Researcher: The target is a bacterial pyridoxamine 5'-phosphate oxidase family protein: MTLKEYFTTTEGTAVLSTADREGNVNSAIYARPHVMDDGRLAFLMRERLSYANISSNPRAAYLFKENGPGYQGKRLILNKVDESDDQELVESLRRTSHGSKKGDDITRVVYFQVTKELPLVGSGE

The starting minibinder is: GKLRISLDGVFKLADEPGISRADAEQIDNLARIMLDENADEDDGLIDVDLMARFDSPEIARRFYAFVRSQ

Here is the predicted structure of the unmutated complex.
Amino acid sequence: MTLKEYFTTTEGTAVLSTADREGNVNSAIYARPHVMDDGRLAFLMRERLSYANISSNPRAAYLFKENGPGYQGKRLILNKVDESDDQELVESLRRTSHGSKKGDDITRVVYFQVTKELPLVGSGE
Amino acid sequence: GKLRISLDGVFKLADEPGISRADAEQIDNLARIMLDENADEDDGLIDVDLMARFDSPEIARRFYAFVRSQ
Repeated sequence: MTLKEYFTTTEGTAVLSTADREGNVNSAIYARPHVMDDGRLAFLMRERLSYANISSNPRAAYLFKENGPGYQGKRLILNKVDESDDQELVESLRRTSHGSKKGDDITRVVYFQVTKELPLVGSGE
Repeated sequence: GKLRISLDGVFKLADEPGISRADAEQIDNLARIMLDENADEDDGLIDVDLMARFDSPEIARRFYAFVRSQ
């Protein structure tokens, strides 16, 4: 199963963790990423703490636990590689049929390269 | 619940003074997740009673006050 198929068909709870240049960490609940055709992950972000962190330190970690009684999921090690404020692109990535009529002018698509993909449990090395 | 708010309304709350960037980020993200979980609903609105179940009574009070002022 590809990563794109996995996040399209699998529900769960996830945390994105980031840090500033001094190593002050932050963790925030995030929705599942959009997996682009080139394999990058895309997240919708507003100018909040994670966005500020990755502007000075592109490293991030994404911890995903699948819904249900088991402990299945993924650990993804990420680097920010690009972003876009194209509001048509932002709207195309929303999972609902409704949003702001002005669009989310300060919402961006933030792209991450997946540098390592691990199961929730297991080294993968 | 019968109180409903748009995603834009939630973002306006998250932008208010006194809400930290970390809290604002969580408010943003939880609103997106709630809309994803209710993908079958076609109105783009968020149930305030479900969203405002925060451990912080202050943020919950701000959420309700903001919604009622809209």

Modeller: All structures and effects on binding here are a prediction model's presumably reasonable guesses, not measurements.

Researcher: What do the binder changes E25Y and R32D do?

Modeller: They are expected to reduce affinity sharply. E25, on binder helix 2, hydrogen-bonds to target Y30 and S50, a fit that bulky tyrosine probably spoils. R32D removes a positive charge near target R94, but the candidate has no reliable bound structure in which to judge that.

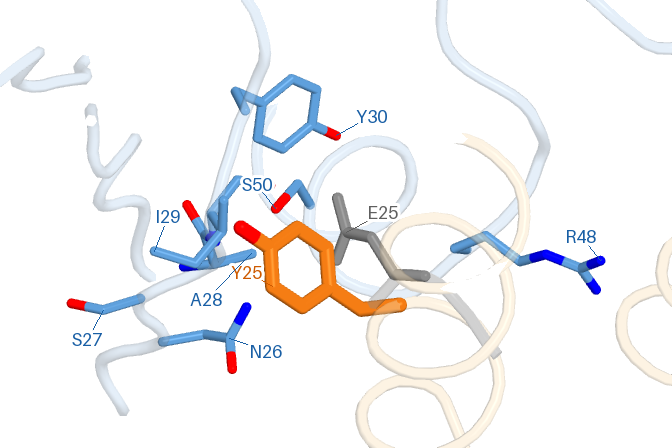
E25Y overlaid on the earlier pose, with the old side chain gray, the new one orange, and target residues including Y30 and S50 blue. The close-ups each come from a single predicted structure, whose polar contacts are dashed; the text follows the consensus of the predictions, so the two can differ.

Researcher: And F11Y, E25W and D36L, again from the start?

Modeller: Expected affinity falls steeply, and the binder's placement is uncertain. Besides replacing E25, this alters F11, which rests against target R46, and removes the charge pairing D36 with target R95. Any of these could contribute.

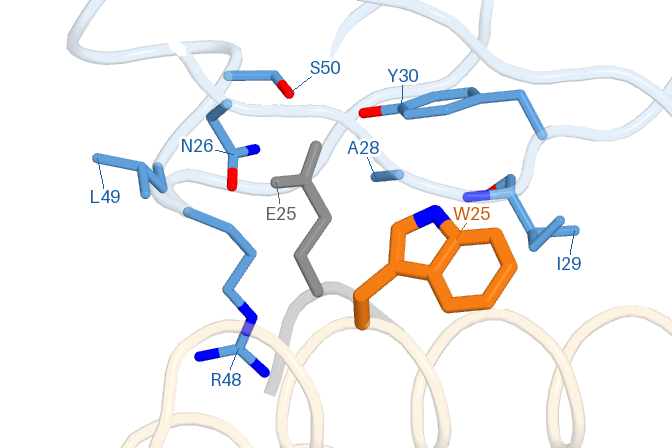
E25W overlaid on the earlier pose near target Y30, R48 and S50.

Researcher: What about R32E with E37Q?

Modeller: This pair is expected to enhance affinity and becomes the working design. Binder R32 hydrogen-bonds to target T107 but sits near the like-charged R94. Glutamate forms a salt bridge with R94, plausibly turning repulsion into attraction. Position 37 has no steady contact before or after. Elsewhere, binder L7 now meets R94, and D36 pairs with the target's own R32.

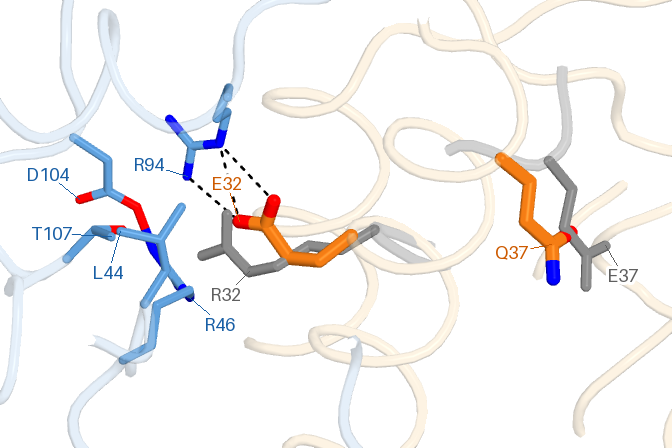
R32E and E37Q, with target R46, R94 and T107.

Researcher: How does the working design take L7A and L35I?

Modeller: A large reduction in affinity is expected, with no dependable pose. Alanine probably cannot reach target R94 as L7 does. L35 only grazes target T96, though beta-branched isoleucine may suit its helix less well.

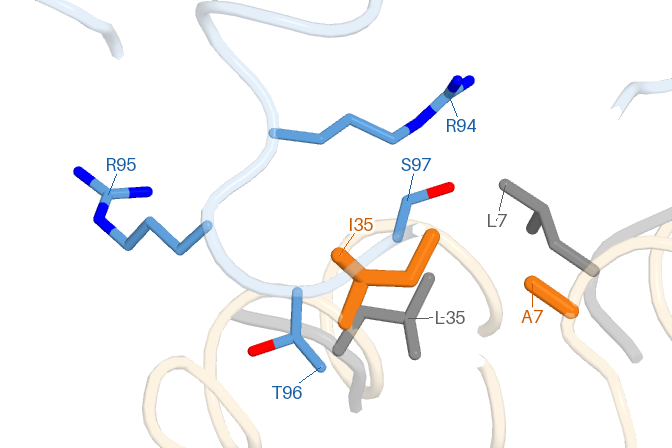
L35I and L7A, with target R94 through S97.

Researcher: Suppose tyrosines go in together: R21Y, E25Y and L35Y.

Modeller: They are expected to reduce affinity greatly. Binder R21 lies against target R48 and L49, beside the hydrogen bonds of E25. Three rings may crowd the helix's binding face, but the new contacts cannot be placed reliably.

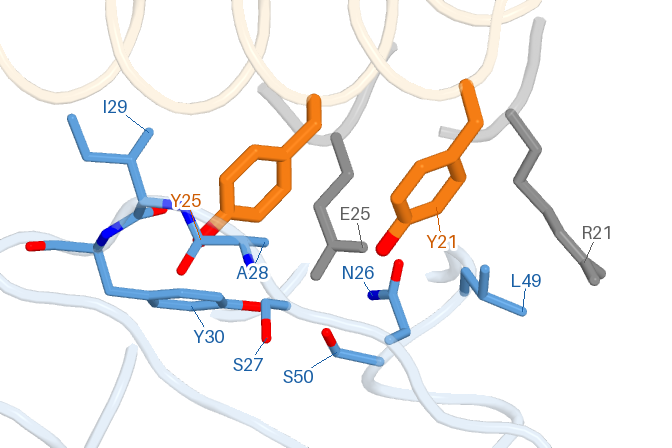
E25Y and R21Y overlaid on the earlier pose near target Y30, L49 and S50.

Researcher: What happens with R21K and D36E?

Modeller: Affinity is expected to stay about the same, so neither is kept. Both preserve charge: K21 still touches target L49, and E36 still pairs with target R32 and R95. Binder D8 gains hydrogen bonds to target S100 and K101, while L30 and I33 lose contact with target I29.

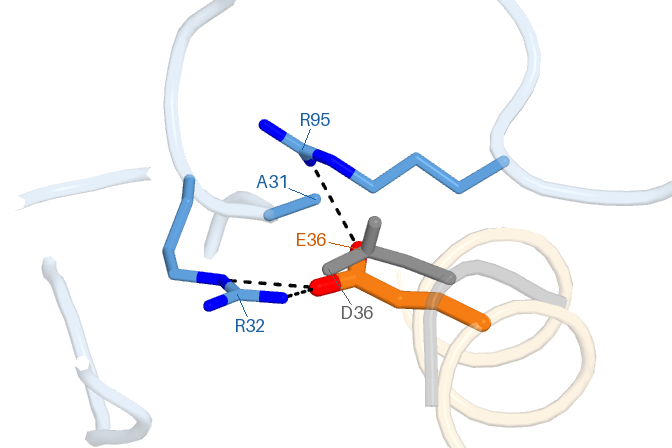
D36E beside target A31, R32 and R95.

Researcher: And F11E, E25H and E32M?

Modeller: This candidate is expected to reduce affinity severely and has no clear bound position. Methionine cannot form the salt bridge to target R94, histidine is unlikely to reproduce E25's hydrogen bonds, and the ring lying against target R46 and D104 is gone.

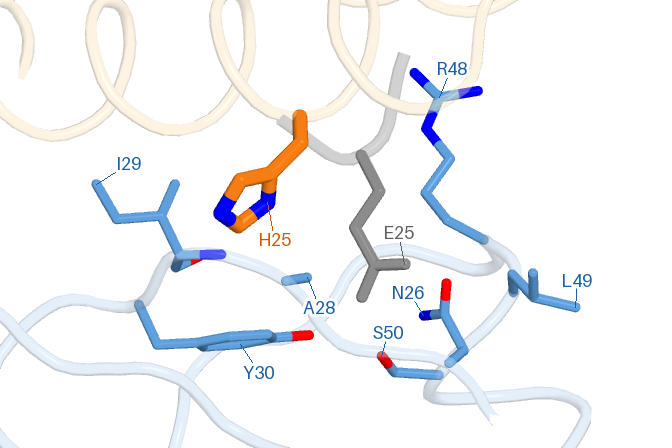
E25H overlaid on the earlier pose near target Y30, R48 and S50.

Researcher: How about Q26N and E41D?

Modeller: Enhanced affinity is expected, and both join the working design. The shorter N26 keeps the hydrogen bond to target I29's backbone, and its packing shifts from target A28 to I29, perhaps a snugger fit. D41, in the binder's loop, just brushes target T96. Neither change is tested alone.

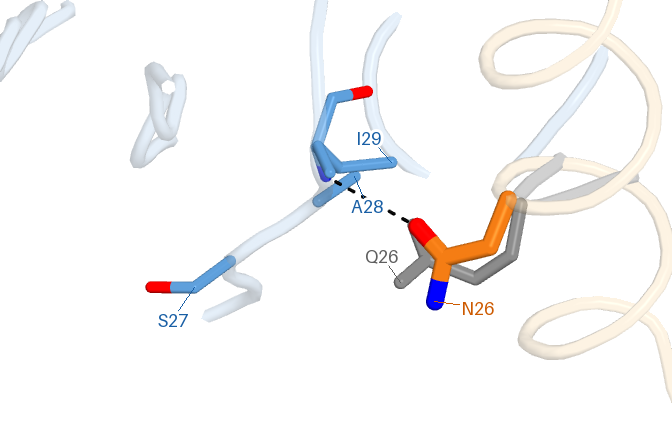
Q26N beside target S27, A28 and I29.

Researcher: What of A39Y, D40P and D42G in that loop?

Modeller: They leave expected affinity essentially unchanged and are not carried forward. Position 39 trades a glancing contact with target R95 for one with T96, 40 has no steady partner, and 42 still skims target S97. These side chains seem to contribute little.

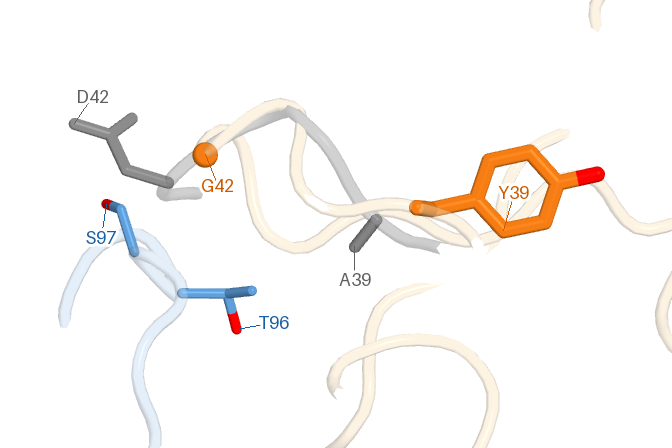
D42G and A39Y near target T96 and S97.

Researcher: What do L7E, R21N and E32Y give?

Modeller: They are expected to reduce affinity substantially. E7 gains a salt bridge to target R94, and N21 touches target R48 and L49. However, Y32 gives up R94 for target L44, and binder L35 loses target T96. A bridge from position 7 may be no substitute for one from 32.

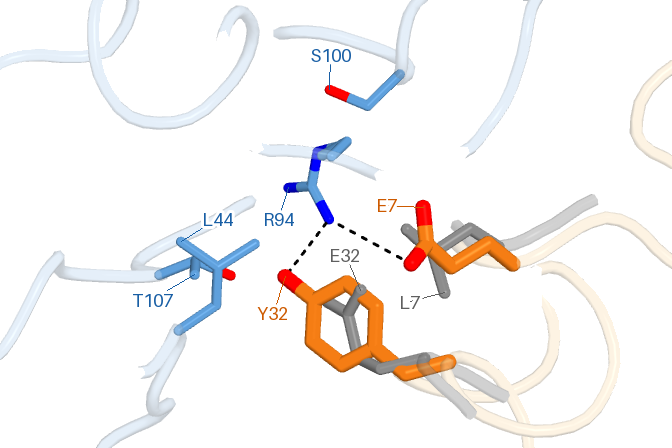
E32Y and L7E, with target L44, R94, S100 and T107.

Researcher: And A14K, N29F and A39Q?

Modeller: Expected affinity drops a long way, and no trustworthy pose emerges. A14 and A39 hardly meet the target, so suspicion falls on binder N29. It hydrogen-bonds to target I29's backbone, which a phenylalanine side chain cannot do.

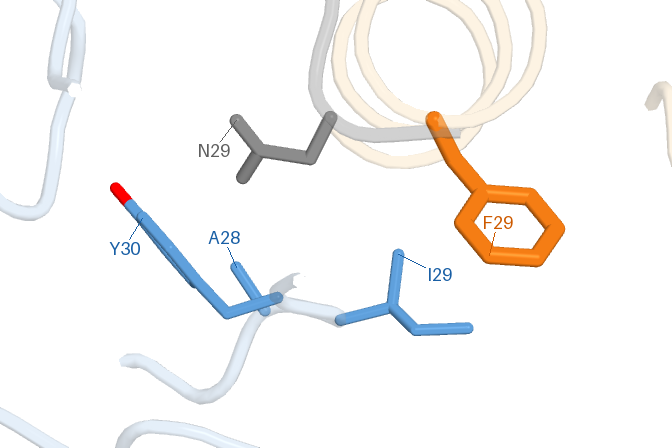
N29F overlaid on the earlier pose near target A28, I29 and Y30.

Researcher: How do R21W and E25M fare?

Modeller: Together they are expected to reduce affinity heavily, leaving the binding position unresolved. R21 touches target L49, while E25 now bonds to L49's backbone as well as target Y30 and S50. Methionine is flexible but lacks the carboxylate, suggesting that polarity matters here, although the tryptophan clouds the comparison.

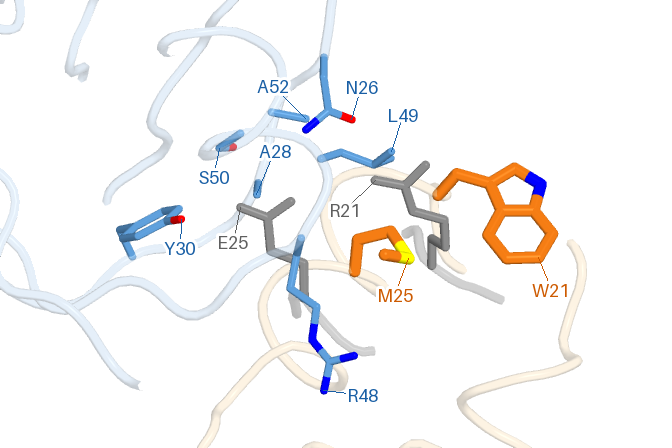
E25M and R21W overlaid on the earlier pose near target Y30, L49 and S50.

Researcher: What about L13F, N38H and D42G?

Modeller: These are expected to enhance affinity, so the working design takes all three. The contacts do not explain why: none of the new residues steadily touches the target, and binder L35 loses its packing against target T96.

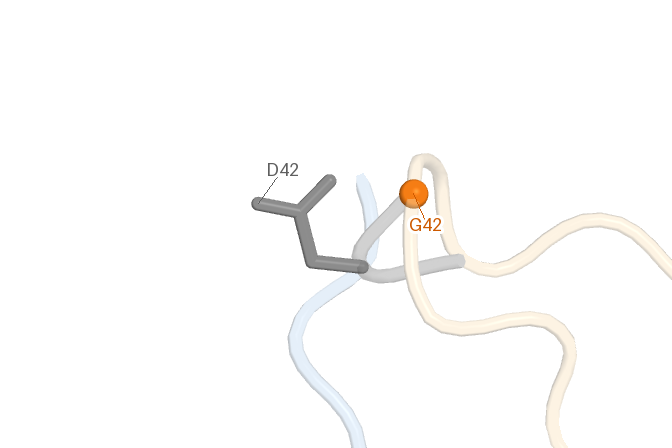
D42G, with the old binder overlaid on the new pose and no target residue close enough to draw.

Researcher: And D15G with R21W?

Modeller: Reduced affinity is expected. W21 spreads across target R48, L49 and A52, but G15 loses the salt bridges to target R46 and R48, and E25 loses its bond to L49's backbone. The extra packing apparently cannot compensate, and glycine may also loosen helix 1.

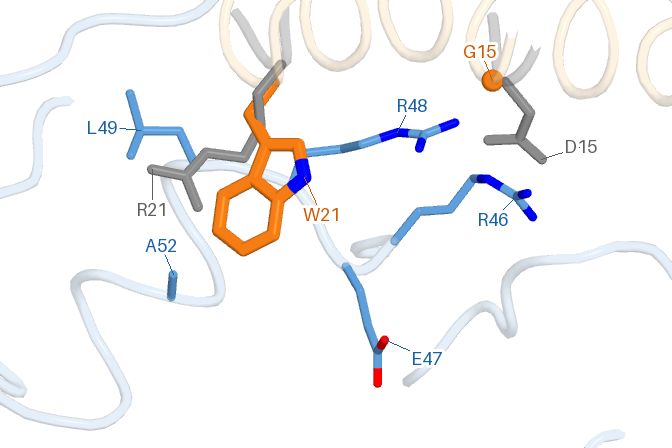
R21W and D15G, with target R46, R48, L49 and A52.

Researcher: What follows from R21F and E25H?

Modeller: They are expected to reduce affinity drastically, and the binder cannot be placed with confidence. Phenylalanine could in principle lie against target L49 as R21 does, making the loss of E25's hydrogen bonds the likelier cause.

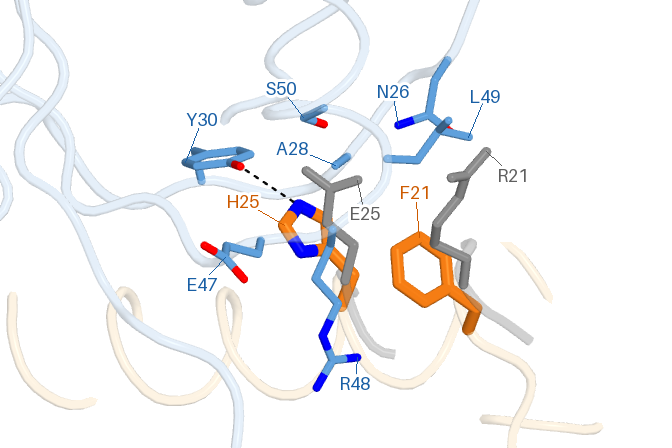
E25H and R21F, with target Y30, R48, L49 and S50.

Researcher: How about F11I, R21K and N29E?

Modeller: That combination is expected to reduce affinity. I11 and K21 retain contact with target R46 and L49, respectively. E29 stays against target I29 and Y30 but loses the backbone hydrogen bond, probably because it lacks asparagine's donor group. Binder D15 also loses its bridge to R46, and E25 its bond to L49.

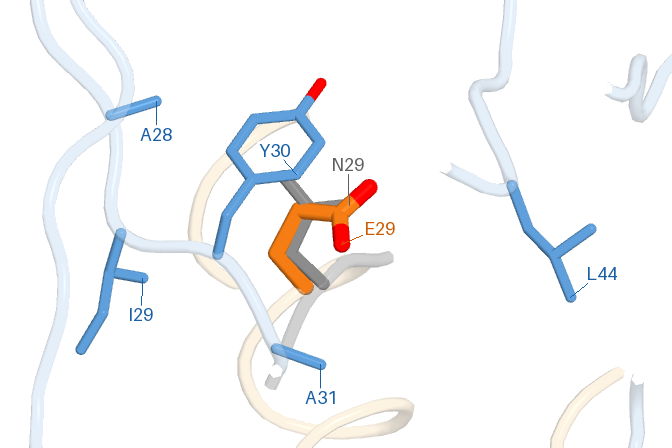
N29E beside target I29, Y30 and A31.

Researcher: And D28W with G44F?

Modeller: A steep reduction in affinity is expected, without a credible pose. Tryptophan cannot replace D28's salt bridges to target R46 and R48. Binder G44 bonds backbone to backbone with target S97, in a loop shape that phenylalanine might disfavor.

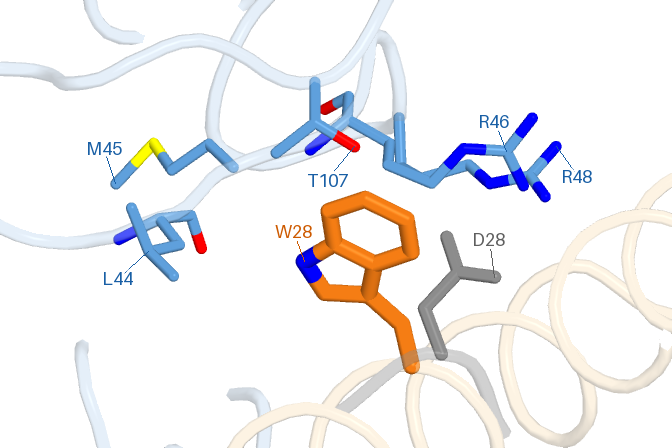
D28W overlaid on the earlier pose near target L44, R46 and R48.

Researcher: Which design comes out best overall?

Modeller: The one carrying L13F, Q26N, R32E, E37Q, N38H, E41D and D42G, which together are expected to enhance affinity greatly over the start: GKLRISLDGVFKFADEPGISRADAENIDNLAEIMLDQHADDGDGLIDVDLMARFDSPEIARRFYAFVRSQ

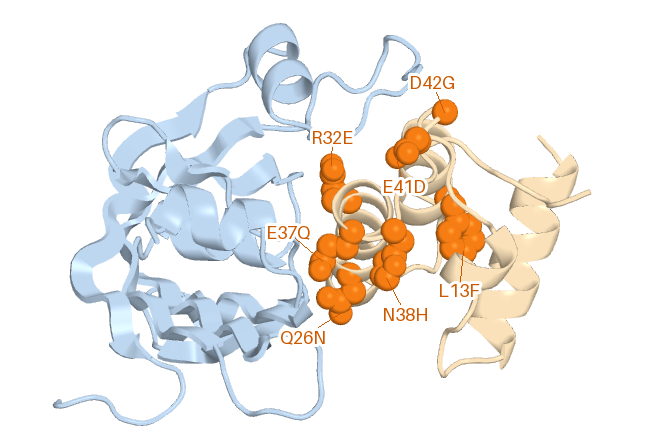
The final complex, with the target pale blue, the binder pale orange and side chains that differ from the start as orange spheres.

Researcher: What does this target want from a binder?

Modeller: The predictions favor an acidic face, mostly on helix 2, matched to the target's arginines: binder D15 and D28 against R46 and R48, E32 against R94, and aspartate or glutamate at 36 against R32 and R95. They also favor binder E25 bonding to target Y30, L49 and S50, and short amides at 26 and 29 bonding to target I29's backbone.

Around these, binder L7 and F11 supply nonpolar packing against target R94 and R46, and L30 and I33 cover target I29. In the final model, binder Q37 also hydrogen-bonds to target G12's backbone, and G44 to that of target S97. Loop positions 39, 40 and 42 appear tolerant.

The predictions argue against aromatic or nonpolar replacements at binder 25, 28, 29 and 32, a positive charge facing target R94, and trading salt bridges for bulk. Every candidate replacing E25 has far lower expected affinity, but changes always come in groups, so each position's role remains an inference.